# Designing a minibinder for a Sarcina chemotaxis protein

The target is a chemotaxis protein from an unclassified Sarcina, possibly just one domain of it.

Target sequence: MSATIINFGENPSDASKHSKQKKSSADYRKELQEVIDLVRSAKNNLGQLTLHLEAEFPDADALDGALEALDDAIDIMEDTLDDIE

The site is a mostly helical surface rich in leucine and alanine, with some polar and charged residues among them. The binder, a 91-residue minibinder, meets it mainly through its second and third helices.

Starting design: MSLLSEIAEGLKDAVKEFAPESSETKELILSAADSFIEIADKASDKKEVIIAAIEALEDIVEILAKILEGSEELKDINEDLLSLKKAVLSS

A model of the two together, with the target as the first chain:
Amino acid sequence: MSATIINFGENPSDASKHSKQKKSSADYRKELQEVIDLVRSAKNNLGQLTLHLEAEFPDADALDGALEALDDAIDIMEDTLDDIE
Amino acid sequence: MSLLSEIAEGLKDAVKEFAPESSETKELILSAADSFIEIADKASDKKEVIIAAIEALEDIVEILAKILEGSEELKDINEDLLSLKKAVLSS
Repeated sequence: MSATIINFGENPSDASKHSKQKKSSADYRKELQEVIDLVRSAKNNLGQLTLHLEAEFPDADALDGALEALDDAIDIMEDTLDDIE
Repeated sequence: MSLLSEIAEGLKDAVKEFAPESSETKELILSAADSFIEIADKASDKKEVIIAAIEALEDIVEILAKILEGSEELKDINEDLLSLKKAVLSS
């Protein structure tokens, strides 16, 4: 006679969420600001890498173009955000 | 997963395997790649941001190629980034 042992169940994974039923201007501004913050964080991480590489490689400017491109993208998004508000 | 995220994950795998210096350089490259993976996930509709991310990864690969000399994996990653950049610019 074997006893059936119930394994301790996994809870179902967290139920998903989200229903974005409708996007308001406030929601759009929040999403754009989140992207701006993300790109700025990526730029800061890349900037830290650049500072470190400059210490190891004289005349290391290999990332300056990328840092400028990220700044330009941030500027475009910030101008867009100002126009929406 | 987007193609940009797949390429950036491949770069992370290469850095973990091929970059032998312990180091802040390795950790900073991994952190930058993680930021660009997050950009690929959350900003996929923003062409200028995606292009900037691709160009940053290309520049990181160029630096690593100088450090790691002769890595075919880095060459393949660079080719994938160039192809992705062309596709995004054409869309």

All structures and binding effects here come from computation, with no measurement behind them. Each mutant is built from, and compared with, the best design so far.

## 1. Positions 18 and 52

Problem: What does F18→A + A52→K do to the starting design?

Solution: The mutant is a better predicted binder and is carried forward. Position 18, in helix 1, makes no steady target contact either way. In helix 3, A52 touches target A69 and L70, whereas K52 lies against A69, D72 and A73 and forms a salt bridge with D72. That charge pairing is a plausible cause, although the replacements come together and other contacts shift: binder S31, for example, gains a hydrogen bond to target N45.

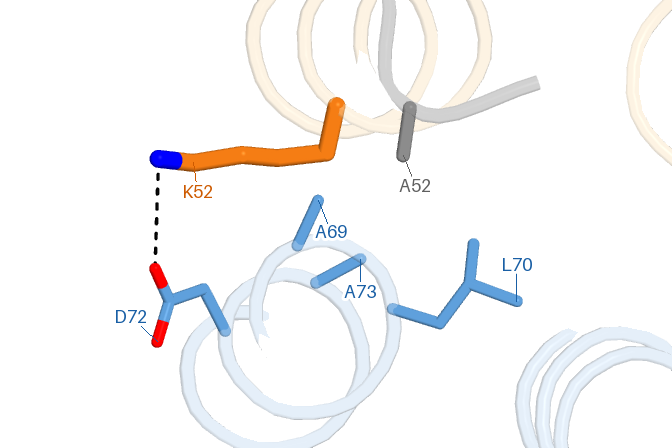
A52→K beside target A69, L70, D72 and A73, with the old side chain gray, the new one orange and target residues blue. Only one of the repeated predictions is pictured each time, with dashes for its possible hydrogen bonds; some don't hold up in repeat predictions, and the text doesn't count them.

## 2. Position 3

Problem: Does L3→K, in helix 1, matter?

Solution: Predicted binding is about the same, so L3 stays. Neither leucine nor lysine makes steady contact with the target, which probably leaves the new charge without a partner.

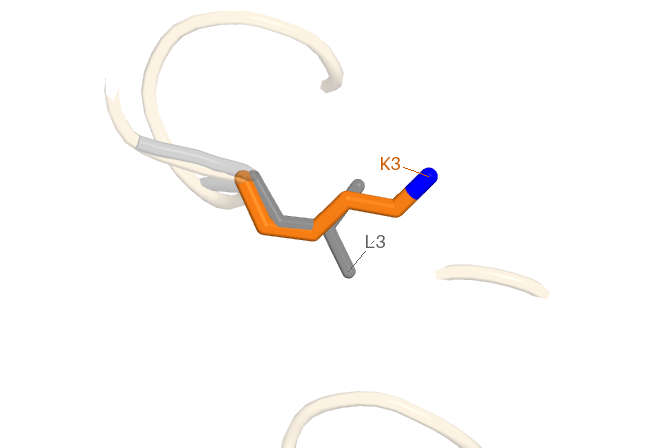
L3→K, with no target residue near enough to draw.

## 3. Position 38

Problem: How does E38→I fare in helix 2?

Solution: It is expected to hurt and is dropped. Both side chains rest against target L38, so the contacts do not explain the loss. Isoleucine branches at its beta carbon, close to the backbone, and may sit awkwardly in this stretch of helix.

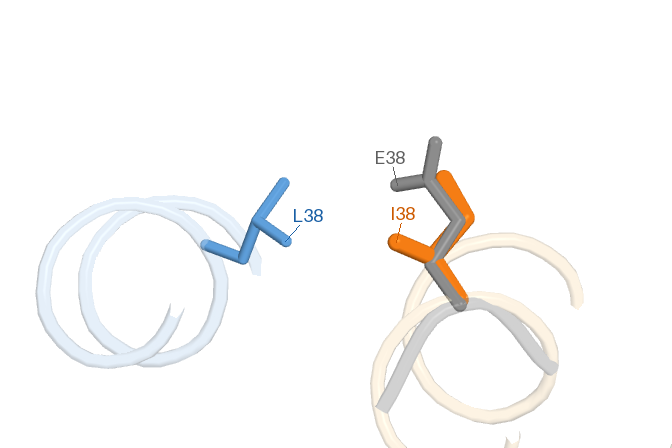
E38→I beside target L38.

## 4. Position 39

Problem: What follows from I39→P, one step along?

Solution: This is a far poorer predicted binder, and I39 stays. The isoleucine packs against target V39, but with proline the binder has no reliable modelled placement. Proline cannot donate a backbone hydrogen bond, so it likely distorts helix 2 while also removing a hydrophobic contact.

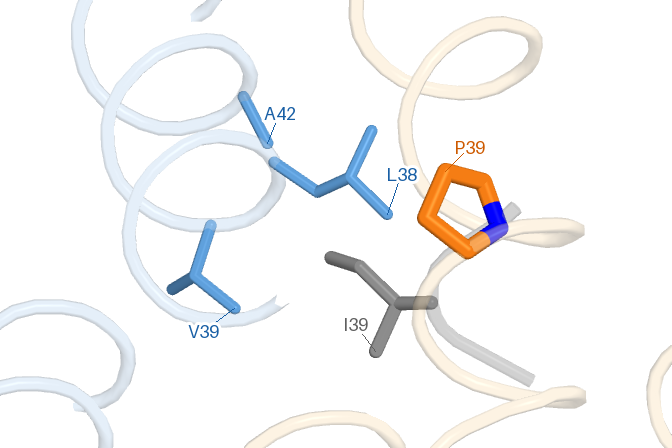
I39→P laid onto the earlier design's pose, with target L38, V39 and A42.

## 5. Position 52

Problem: What is the effect of K52→E?

Solution: It is expected to hurt greatly, so lysine remains. Glutamate still lies against target A69, D72 and A73, but the salt bridge gives way to a negative charge close to D72, and binder E48 loses touch with target I76. With the same neighbors at position 52, the sign of the charge is the likely cause.

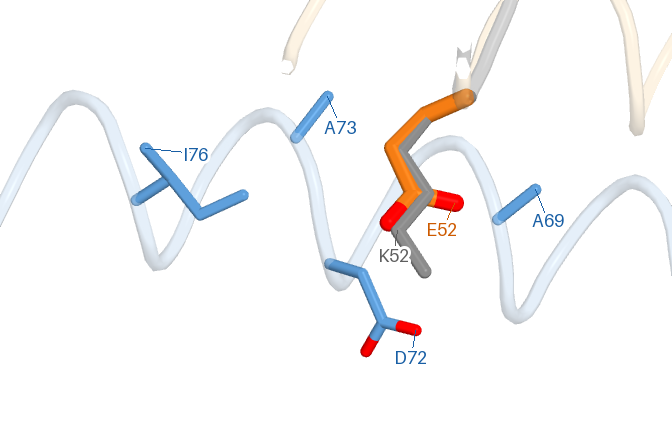
K52→E with target A69, D72, A73 and I76.

## 6. Position 31

Problem: How does S31→Y compare, in helix 2?

Solution: The prediction hardly moves, and serine is kept. S31 hydrogen-bonds to target N45, while tyrosine packs against that residue instead. Either the packing compensates or this bond contributes little.

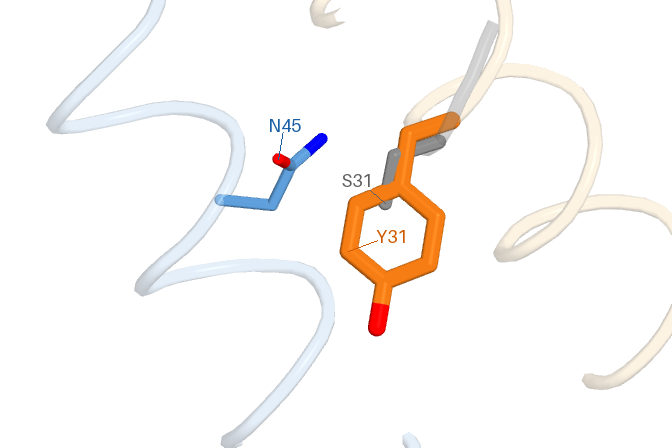
S31→Y beside target N45.

## 7. Positions 49 and 60

Problem: What comes of V49→I + I60→T, both in helix 3?

Solution: Predicted binding holds level, and neither replacement is adopted. V49 touches target M77, and the larger isoleucine also reaches A73 and I76. I60 touches target L46 and L63, but the smaller, more polar threonine keeps only L63. Elsewhere, binder I67 gains target L53, and binder S31 loses its bond to N45. Gains and losses may cancel, though the pair cannot show this.

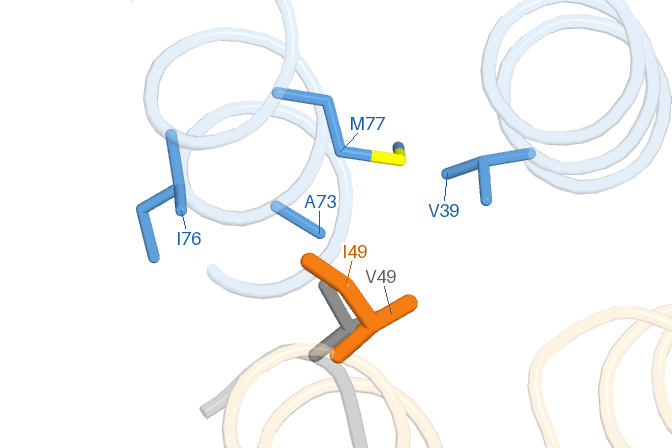
V49→I with target V39, A73, I76 and M77.

## 8. Position 29

Problem: What happens with I29→G in helix 2?

Solution: The mutant is an about equal predicted binder, and I29 stays. Isoleucine packs against target L49, which glycine only grazes. Nearby, binder T25 trades a hydrogen bond with target E56 for bonds with H52. That adjustment may offset the lost packing, or the packing may be dispensable.

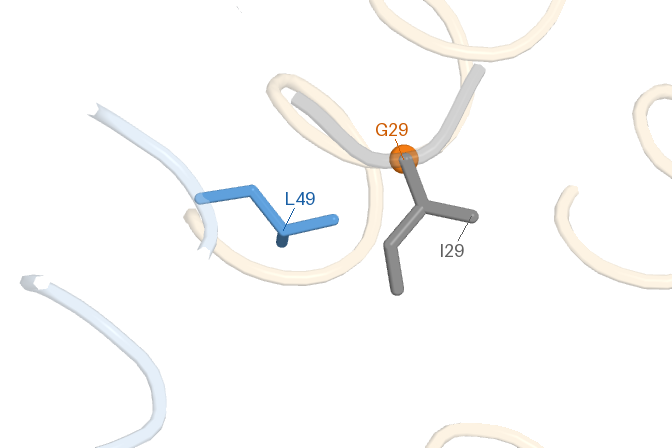
I29→G beside target L49.

## 9. Position 35

Problem: What does S35→D bring to helix 2?

Solution: It is expected to help, and the mutant becomes the best design so far. Serine touches target A42. Aspartate keeps that contact and takes over the hydrogen bond to target N45 from binder S31. A carboxylate is a strong acceptor and may suit the asparagine's amide better than a hydroxyl does.

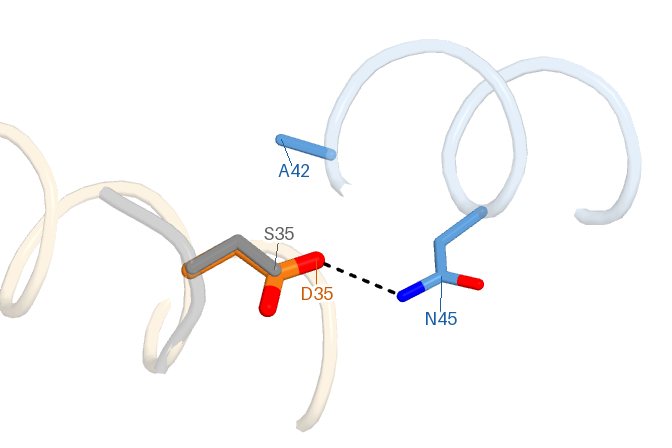
S35→D with target A42 and N45.

## 10. Position 48

Problem: Does reversing a charge in helix 3, with E48→R, alter the prediction?

Solution: Predicted binding is essentially unchanged, so E48 remains. Both residues lean on target I76, probably through their carbon stems, and neither forms a salt bridge with the target.

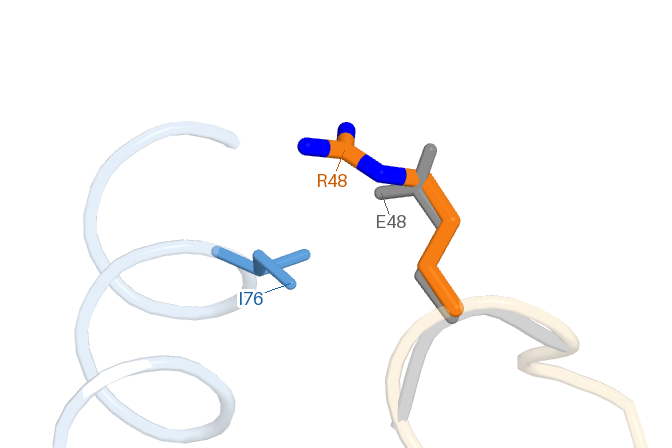
E48→R beside target I76.

## 11. Position 24

Problem: How does the binder respond to E24→T in helix 2?

Solution: The replacement is expected to be neutral and is not kept. Threonine touches target H52 just as glutamate does, suggesting that this contact needs neither length nor negative charge.

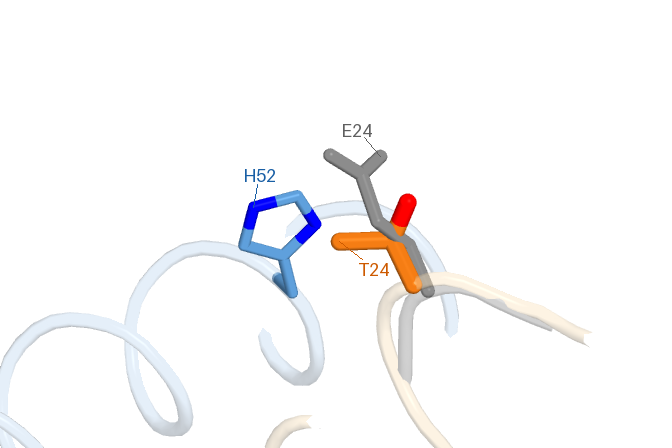
E24→T beside target H52.

## 12. Position 48

Problem: What about E48→Q?

Solution: There is no clear predicted difference, and glutamate stays. Glutamine preserves the contact with target I76. Negative, positive and neutral side chains all perform alike here, so charge appears unimportant.

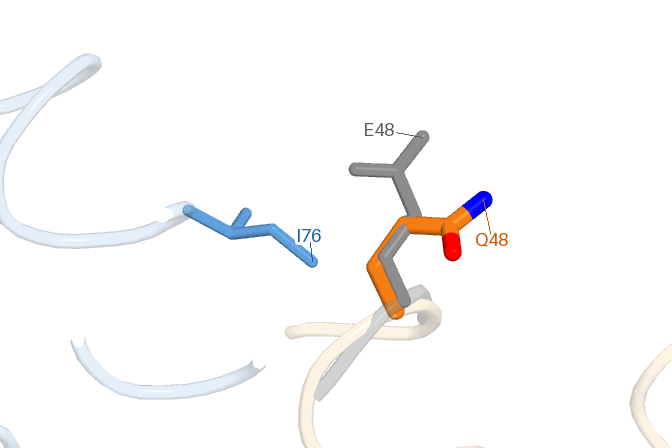
E48→Q beside target I76.

## 13. Position 59

Problem: Where does D59→V, in helix 3, leave the design?

Solution: It gives a better predicted binder, now the best design so far. Aspartate touches target G65 and A66 and hydrogen-bonds to the backbone of A66. Valine gives up that bond and packs against target L63 and A66, while binder T25 and I67 both gain contact with target L53. A nonpolar group probably suits this greasy patch better than a charge that must shed water to sit there.

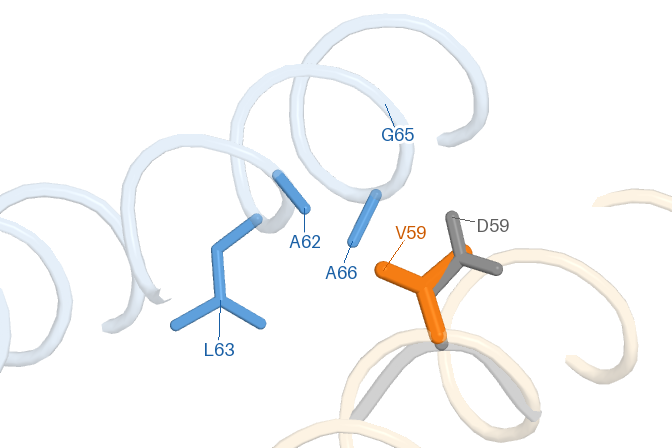
D59→V with target A62, L63, G65 and A66.

## 14. Position 38

Problem: How does E38→M perform?

Solution: Predicted binding stays about where it is, and the mutant is set aside. Methionine, flexible and unbranched, meets target L38 as glutamate does. Nonpolar character alone therefore seems not to explain the isoleucine result.

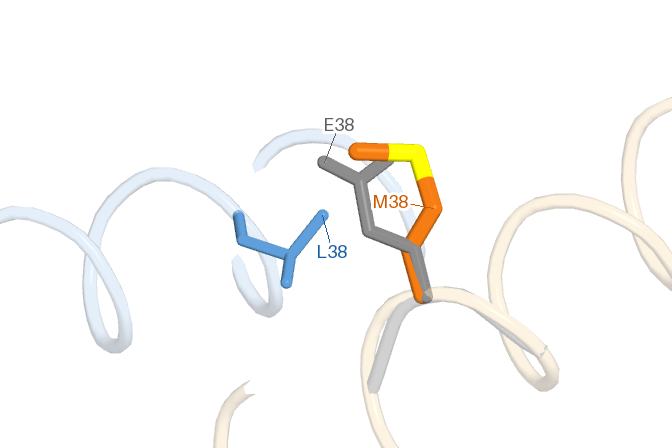
E38→M beside target L38.

## 15. Positions 24 and 56

Problem: What is the result of E24→R + A56→N?

Solution: The pair is expected to hurt badly and is discarded. Beforehand, binder E24 touches target H52, and binder A56, in helix 3, nestles against target A66 and L70. The mutant has no dependable modelled arrangement on the target. Asparagine may crowd a tight, nonpolar spot, but arginine could also contribute.

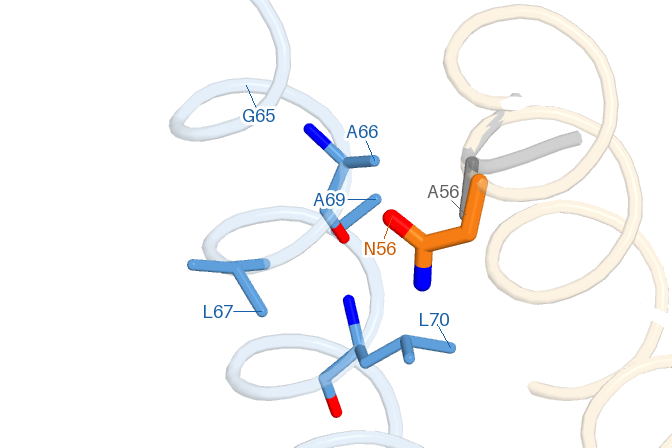
A56→N laid onto the earlier design's pose, with target G65, A66, L67, A69 and L70.

## 16. Position 56

Problem: What does A56→L do by itself?

Solution: It makes a much poorer predicted binder, so alanine stays. Where A56 fits against target A66 and L70, leucine leaves the complex without a trustworthy pose. Since leucine is nonpolar, size is the likely trouble. Crowding would fit the asparagine mutant too, without clearing its arginine.

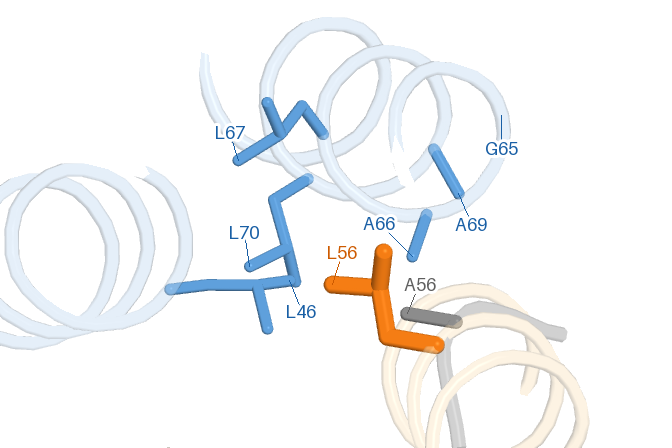
A56→L laid onto the earlier design's pose, with target L46, G65, A66, L67, A69 and L70.

## 17. Position 38

Problem: How does E38→L compare?

Solution: It is expected neither to help nor to hurt, and E38 remains. Leucine keeps the contact with target L38. It is an isomer of isoleucine that branches farther from the backbone, which supports the inference that beta branching is what this position dislikes.

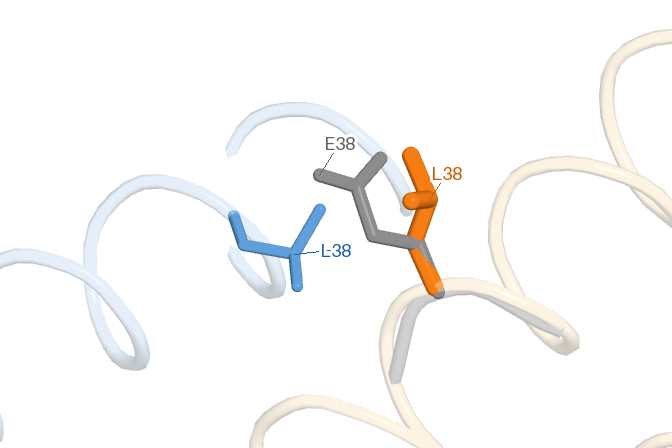
E38→L beside target L38.

## 18. Positions 63 and 67

Problem: What does I63→L + I67→M change in helix 3?

Solution: Predicted binding is much the same, so both isoleucines stay. At binder position 63, leucine keeps target A60 and L63 and exchanges A62 for D59. At 67, methionine touches target L53 and F57 as isoleucine does. Some helix 2 contacts shift too. This region seems to tolerate similar hydrophobic side chains, at least as a pair.

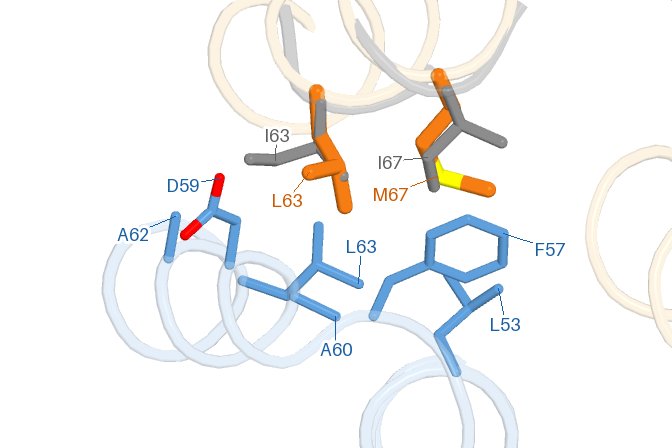
I63→L + I67→M with target L53, F57, D59, A60, A62 and L63.

## What this target wants from a binder

The best design overall carries F18→A + A52→K + S35→D + D59→V. It is a far better predicted binder than the start, and its interface is modelled with confidence.

Final design: MSLLSEIAEGLKDAVKEAAPESSETKELILSAADDFIEIADKASDKKEVIIKAIEALEVIVEILAKILEGSEELKDINEDLLSLKKAVLSS

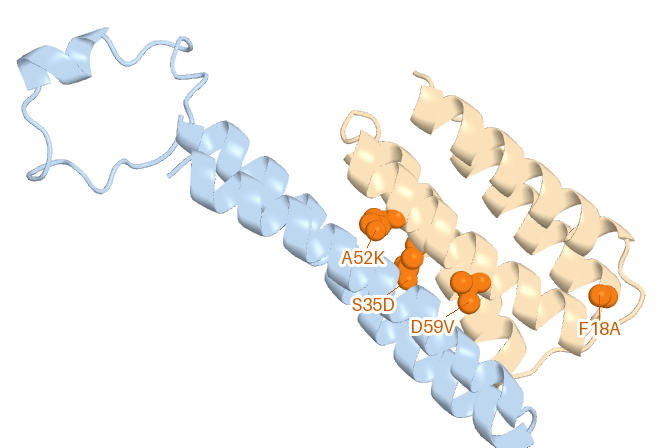
The final complex, with the target pale blue, the binder pale orange and side chains that differ from the start as orange spheres.

The predictions favor a largely hydrophobic face on helices 2 and 3. Binder L28, F36, I39, V49, I60, I63 and I67 supply much of the packing, though most are not tested individually. Within that face, they favor a small alanine at 56, against target A66 and L70, and a nonpolar valine at 59, against target L63 and A66. The preferred polar partners are lysine at 52 for target D72 and aspartate at 35 for target N45.

Binder positions 3, 29, 31 and 48 tolerate the replacements tried, and 24 accepts threonine. The predictions argue against a negative charge at 52, bulk at 56, proline at 39 and isoleucine at 38.